A binder for this site on Protein FAM72, from Fungi incertae sedis, faces a mixed surface: exposed methionine, leucine and aromatic side chains lie among charged residues and loops with open backbone groups. The problem is to cover the nonpolar patches without leaving buried polar groups unpaired.

Target sequence: MPPTCPPSNAHPSRSKSVCRLYCRYCHNNVCSRGMRALLLADNRIELFSTDMPPMLRIQLVGMDYTTRSCRCKIRNVACLGCGNEIGYHITQPCSECLKACNNGHFWMFLTESVYPVDLKDQKNSALMMWANIPQEYDLDECVAYGCRDTICR

Starting minibinder, 93 residues: DLPPDEEEFERREERVGLLFQANIVLVRLVDDPGSEELDALFARVIRRLRRFASEEDLEVLRRLKREIKEGDAETRARMREEVERRIAALARQ

Here is the predicted structure of the unmutated complex.
Amino acid sequence: MPPTCPPSNAHPSRSKSVCRLYCRYCHNNVCSRGMRALLLADNRIELFSTDMPPMLRIQLVGMDYTTRSCRCKIRNVACLGCGNEIGYHITQPCSECLKACNNGHFWMFLTESVYPVDLKDQKNSALMMWANIPQEYDLDECVAYGCRDTICR
Amino acid sequence: DLPPDEEEFERREERVGLLFQANIVLVRLVDDPGSEELDALFARVIRRLRRFASEEDLEVLRRLKREIKEGDAETRARMREEVERRIAALARQ
Repeated sequence: MPPTCPPSNAHPSRSKSVCRLYCRYCHNNVCSRGMRALLLADNRIELFSTDMPPMLRIQLVGMDYTTRSCRCKIRNVACLGCGNEIGYHITQPCSECLKACNNGHFWMFLTESVYPVDLKDQKNSALMMWANIPQEYDLDECVAYGCRDTICR
Repeated sequence: DLPPDEEEFERREERVGLLFQANIVLVRLVDDPGSEELDALFARVIRRLRRFASEEDLEVLRRLKREIKEGDAETRARMREEVERRIAALARQ
């Protein structure tokens, strides 16, 4: 039976541009590729998300806490350059968010704490798009994660 | 558009981050060994990690997963301790 997972470039979040994210406080680069996203619990709230864990640019701080809107556990993240809190990591997604919350990203940055710079292709001035980032698919593991531009919180 | 030293930094960052994420999923599997959703998430992280980590690193992670899913409560308690040590080491960068 052929796979039915849609191609990555047909996915709605894949039509978004890729941006680098910088700390508003110290201007260090805190994320190498970010996606503009909307909060699942309130889609009027914009955030940035990433599928590339920024482990050398941030530090997890404080203790896990549970969100009000679901049972996900979250830890705040701070900019490694200056120590200001700039976002959060979903350390334990709840099963409903694993099923429903789906650009597939677990690292988030707050628009009041970081600013984006659109990423451009080295060879030309064209914007880098999420559709241009290769994804690995397996016929037995094809999952439509990231089909939406919303994230858990 | 990256200089060579920034490419090396980003490859190292992605390796560390994906190892961290794989171990986070493992500690969640200790609490919910039957979760199909966590199984799928683990497989996705491992598939991405193939480009950045040694086969030895990957086999350690796969073995930890098998022991967590197939082990008894005592085995899971030992695996939790092992995975939590790995998480702490990776978070220290």

All structures and outcomes are computed rather than measured, with each change judged from its predicted interface.

## Round 1: D1G/R28V

Under D1G/R28V, predicted affinity moves upward, and this variant becomes the working design. Binder Gly1 keeps the backbone hydrogen bond to target Gln122. In helix 1, Val28 gives up the arginine's hydrogen bond to the target's Thr91 backbone but still touches Gln92. A compact nonpolar group may suit this spot, though neither substitution is tested alone.

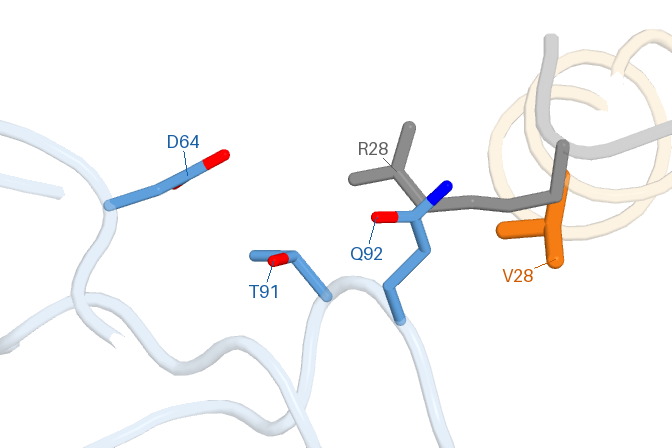
R28V beside target Asp64, Thr91 and Gln92, with the old side chain gray, the new one orange and target residues blue. In every panel, a dashed line is a polar contact in that particular model; the text goes by what most predictions agree on, which may be fewer bonds.

## Round 2: I24P/L90M

With I24P/L90M, the binder likely ranks far below the working design. Binder Ile24 only grazes target His89 and Thr91, as Leu90 in helix 4 does target Met55, yet the variant cannot be placed reliably. Proline lacks a backbone amide hydrogen and may disrupt helix 1.

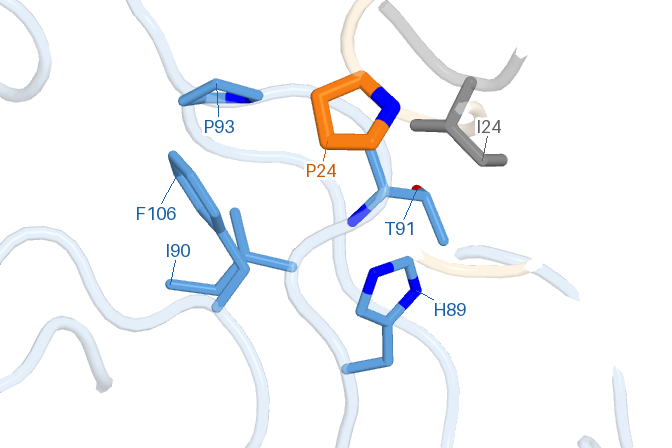
I24P laid onto the earlier pose, near target His89, Thr91 and Phe106.

## Round 3: R48N/A91E

For R48N/A91E, the model expects binding to fall sharply, and no dependable pose emerges. Arg48 in helix 2 sits near the like charge of target Arg33 but hydrogen-bonds to the target's Asp51 backbone, which asparagine may not reach. Binder Glu91 adds charge where alanine brushes target Met55.

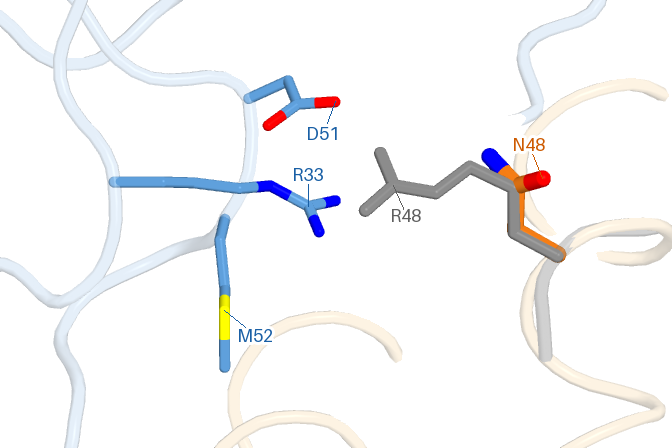
R48N laid onto the earlier pose, near target Arg33, Asp51 and Met52.

## Round 4: F9L/E13A

The predicted verdict on F9L/E13A is strongly destabilizing for binding. In helix 1, Phe9 rests against target Leu56 and Arg57, while Glu13 bonds to the Leu56 backbone and forms a salt bridge with Arg57. Afterwards the pose shifts: Leu9 retains only target Leu56, and Ala13 meets target Met52 and Met55. An anchor on this loop appears to be lost.

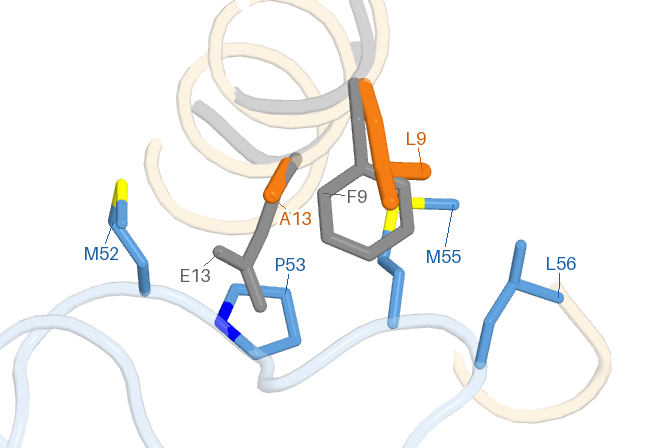
F9L/E13A with the old binder laid onto the new pose, near target Met52, Met55 and Leu56.

## Round 5: G1P/L41W

Under G1P/L41W, computed affinity stays about level, and neither substitution is kept. Binder Pro1 touches target Gln122 without glycine's hydrogen bond. In helix 2, Trp41 extends leucine's contact with target Phe106 to Pro93 and Leu98, while binder Gln21 loses its bond to target Trp107. Gains and losses may cancel.

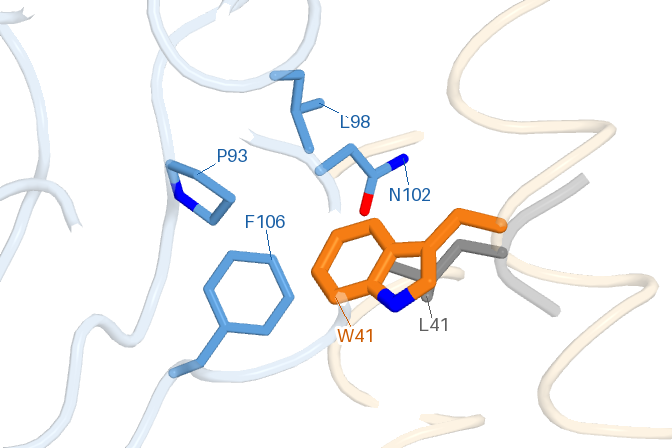
L41W among target Pro93, Leu98, Asn102 and Phe106.

## Round 6: I24V/D32M

With I24V/D32M, the binder is predicted to rank above the working design, and both substitutions are carried forward. Binder Val24, like isoleucine, skims target His89 and Thr91. The binder's loop residue Met32 reaches target Ser95, where aspartate has no steady partner. Binder Val28 gains target Pro93, and binder Gln21 trades its bond to target Trp107 for one to the Gly104 backbone. The pair may seat helix 1 more snugly.

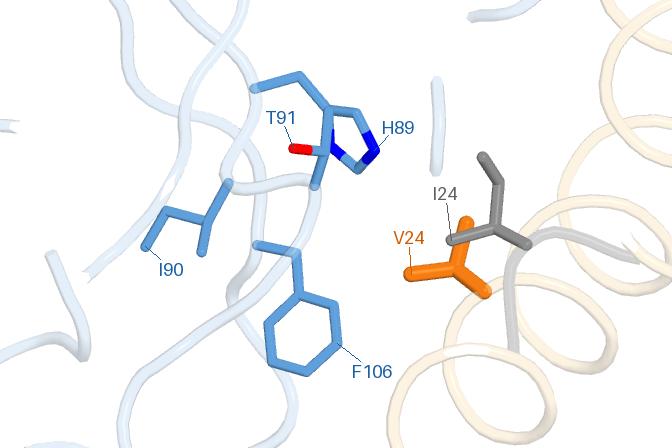
I24V beside target His89, Ile90, Thr91 and Phe106.

## Round 7: E13L/F20L

For E13L/F20L, binding is expected to drop steeply, with no trustworthy placement. Leucine cannot reproduce binder Glu13's polar bonds to target Leu56 and Arg57. At position 20, it offers less surface than the ring that spans target Met55, Leu60, His89 and Trp107. Either loss could be responsible.

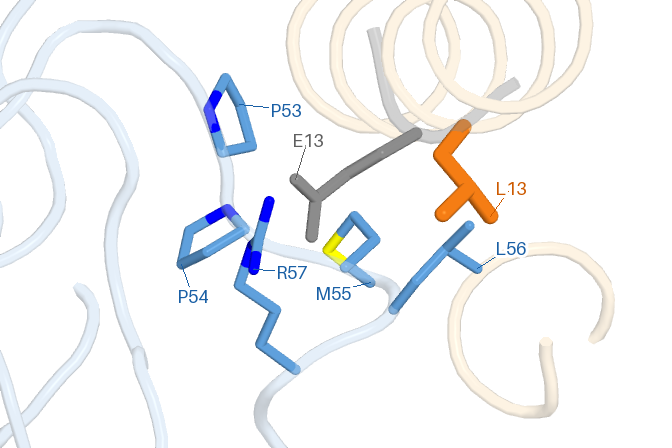
E13L laid onto the earlier pose, along target Pro53 to Arg57.

## Round 8: E13A/R47E

E13A/R47E is predicted to be strongly destabilizing for binding, leaving the pose uncertain. Binder Ala13 cannot pair with target Arg57. In helix 2, Arg47 lies against target Glu136 and Tyr137 and forms a salt bridge with Glu141, so glutamate there probably meets repulsion.

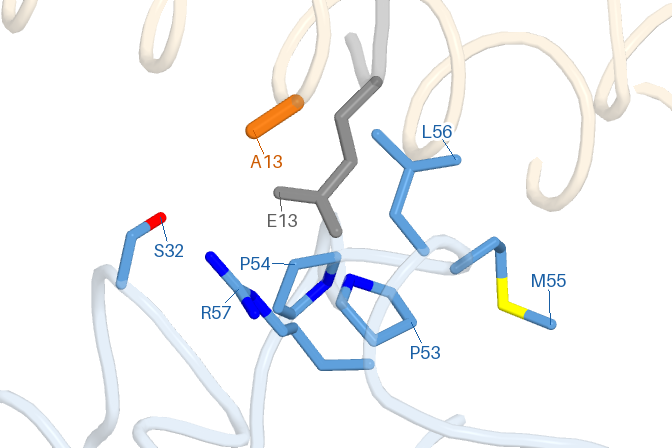
E13A near target Pro54, Leu56 and Arg57.

## Round 9: V28L/L38K

Under V28L/L38K, modelled affinity moves far downward, and the binder's position is unresolved. Leucine may crowd the space that binder Val28 fills beside target Gln92 and Pro93. In helix 2, Lys38 puts a charge in place of the leucine that meets nonpolar target Leu98.

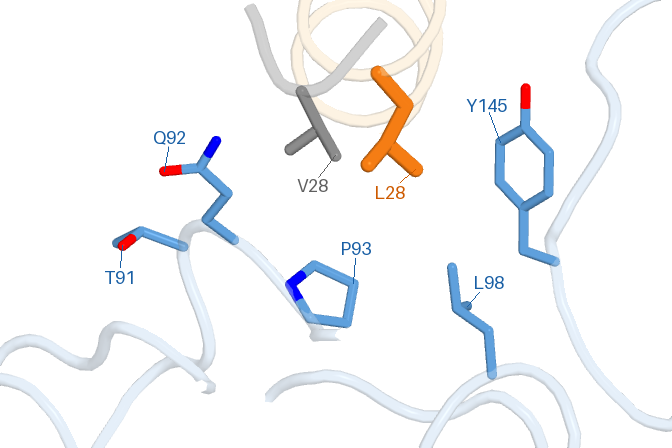
V28L near target Gln92, Pro93 and Leu98.

## Round 10: R12W/D31L

With R12W/D31L, the binder likely ranks far below the working design, and it has no reliable pose. In helix 1, Arg12 leans on target Leu56, and Asp31 hydrogen-bonds to target Gln92. Leucine cannot make that bond, and rigid tryptophan may fit less readily than flexible arginine.

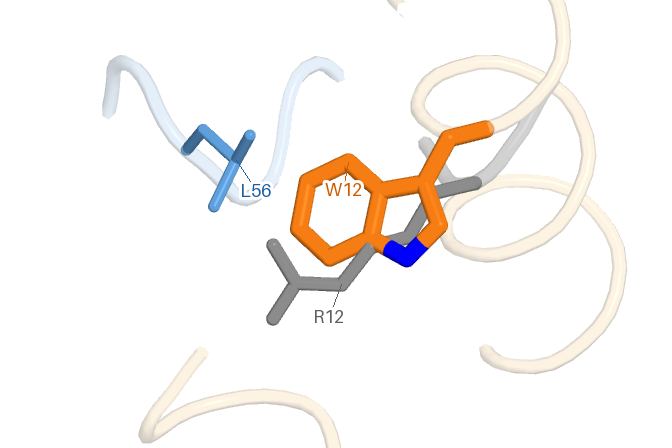
R12W beside target Leu56.

## Round 11: L41W/R47E

For L41W/R47E, the model expects binding to fall. Binder Trp41 keeps target Phe106 but exchanges Asn102 for Pro93, and binder Glu37 also loses Asn102. Binder Glu47 retains target Glu136 but loses Tyr137 and the Glu141 salt bridge. Round 5 hints that the charge reversal is the costlier change, although the background differs.

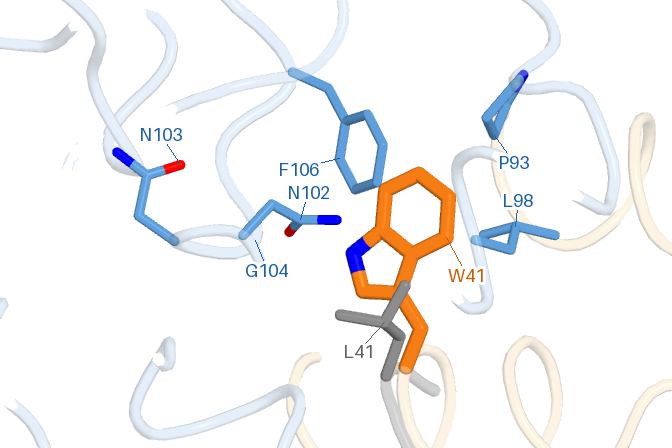
L41W near target Pro93, Asn102 and Phe106.

## Round 12: F9R/E37D

The computed verdict on F9R/E37D is a large loss of binding. Binder Arg9 makes no lasting contact, and neighboring Glu10 and Glu13 lose bonds to the target's Leu56–Arg57 loop. In helix 2, Asp37 bonds to target Asn102 but lacks glutamate's Leu98 contact and Lys99 salt bridge, plausibly because it is shorter.

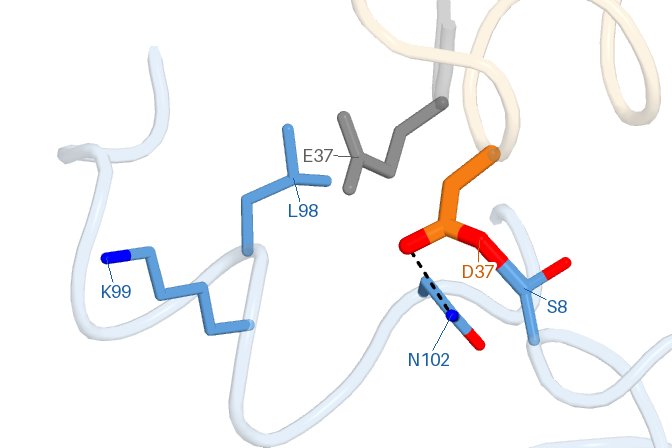
E37D near target Leu98, Lys99 and Asn102.

## Round 13: F9M/E13S

Under F9M/E13S, predicted affinity moves sharply downward. Binder Met9 only brushes target Leu56. Binder Ser13 touches that leucine and bonds to the target's Met55 backbone, but glutamate's salt bridge and backbone bonds are gone. A small hydroxyl group seems an incomplete replacement.

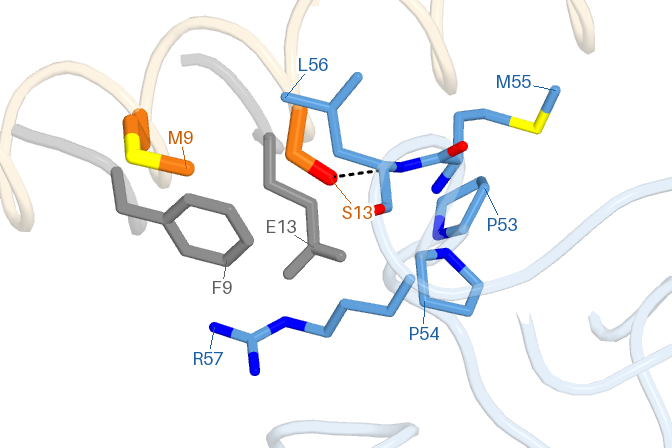
F9M/E13S along target Pro53 to Arg57.

## Round 14: F9M/V24T

With F9M/V24T, the binder is expected to rank far below the working design. Binder Thr24 keeps valine's light contacts, though it is more polar and less helix-favoring. Met9 again scarcely reaches target Leu56, and binder Glu10 and Glu13 each lose a bond to target Arg57, suggesting that the phenylalanine ring supports these polar pairs.

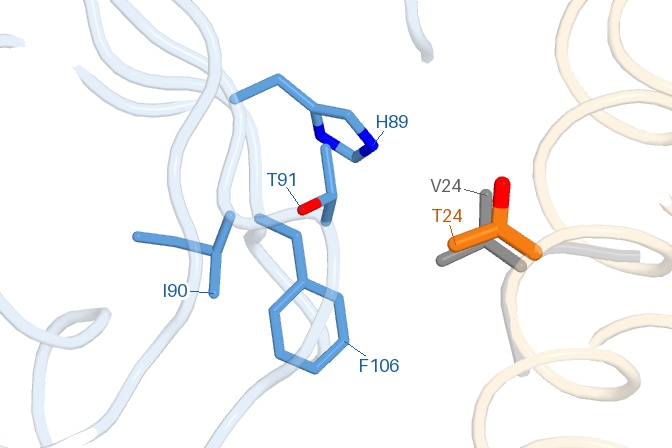
V24T beside target His89, Thr91 and Phe106.

## Round 15: V28D/M32Y

For V28D/M32Y, the model expects much weaker binding and finds no convincing arrangement. Binder Asp28 would bring charge to valine's place against target Gln92 and Pro93, probably at a cost in lost hydration. Binder Tyr32 may be too bulky for methionine's spot beside target Ser95.

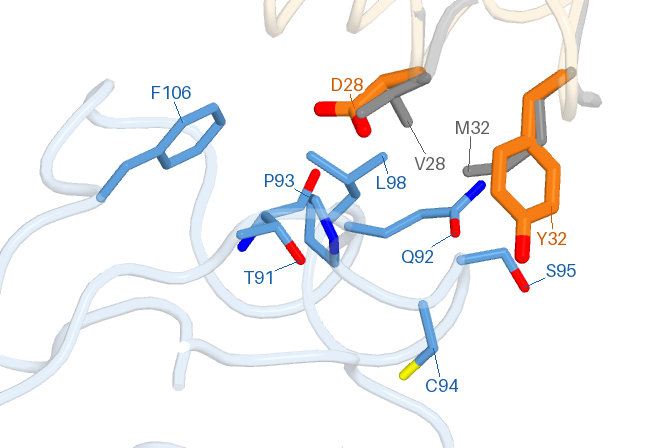
V28D/M32Y laid onto the earlier pose, near target Gln92, Pro93 and Ser95.

## Round 16: F9N/E37R

F9N/E37R is modelled as strongly destabilizing for binding. Binder Arg37 hydrogen-bonds to the target backbone at Leu98, Ala100 and Asn102 but forfeits the Lys99 salt bridge. Binder Asn9 loses steady contact, and Glu10 no longer pairs with target Arg20 and Arg57. The new bonds apparently cannot compensate.

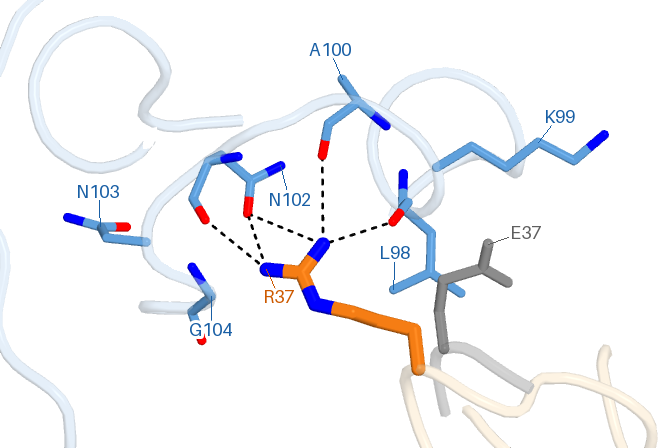
E37R near target Leu98, Lys99, Ala100 and Asn102.

## What the target favors

The best design is the round 6 variant, carrying D1G/I24V/R28V/D32M, which is predicted to bind far better than the start through a confidently modelled interface.

Final sequence: GLPPDEEEFERREERVGLLFQANVVLVVLVDMPGSEELDALFARVIRRLRRFASEEDLEVLRRLKREIKEGDAETRARMREEVERRIAALARQ

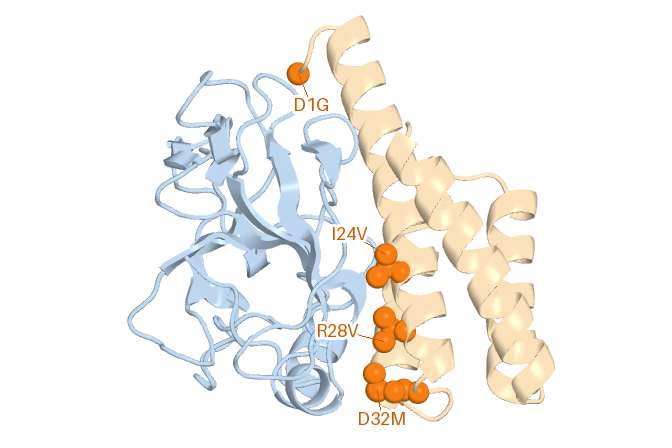
The final complex, with the target pale blue, the binder pale orange and side chains that differ from the start as orange spheres.

Because substitutions come in pairs, preferences at single positions are inferences. On binder helix 1, the predictions favor aromatic Phe9 with acidic Glu10 and Glu13 at the target's Leu56–Arg57 loop, and Phe20 over the patch around target Met55 and Trp107. They also favor compact nonpolar residues at binder positions 24 and 28, a hydrogen-bonding group at 31 and methionine at 32.

On helix 2, they favor Glu37 opposite target Lys99, nonpolar residues at 38 and 41 against target Leu98 and Phe106, and arginines at 47 and 48 facing target Glu141 and Asp51. Extra bulk at 41 shows no predicted benefit. The predictions disfavor replacing binder Phe9 or Glu13, reversing paired charges, placing charge at nonpolar contacts and putting proline within helix 1.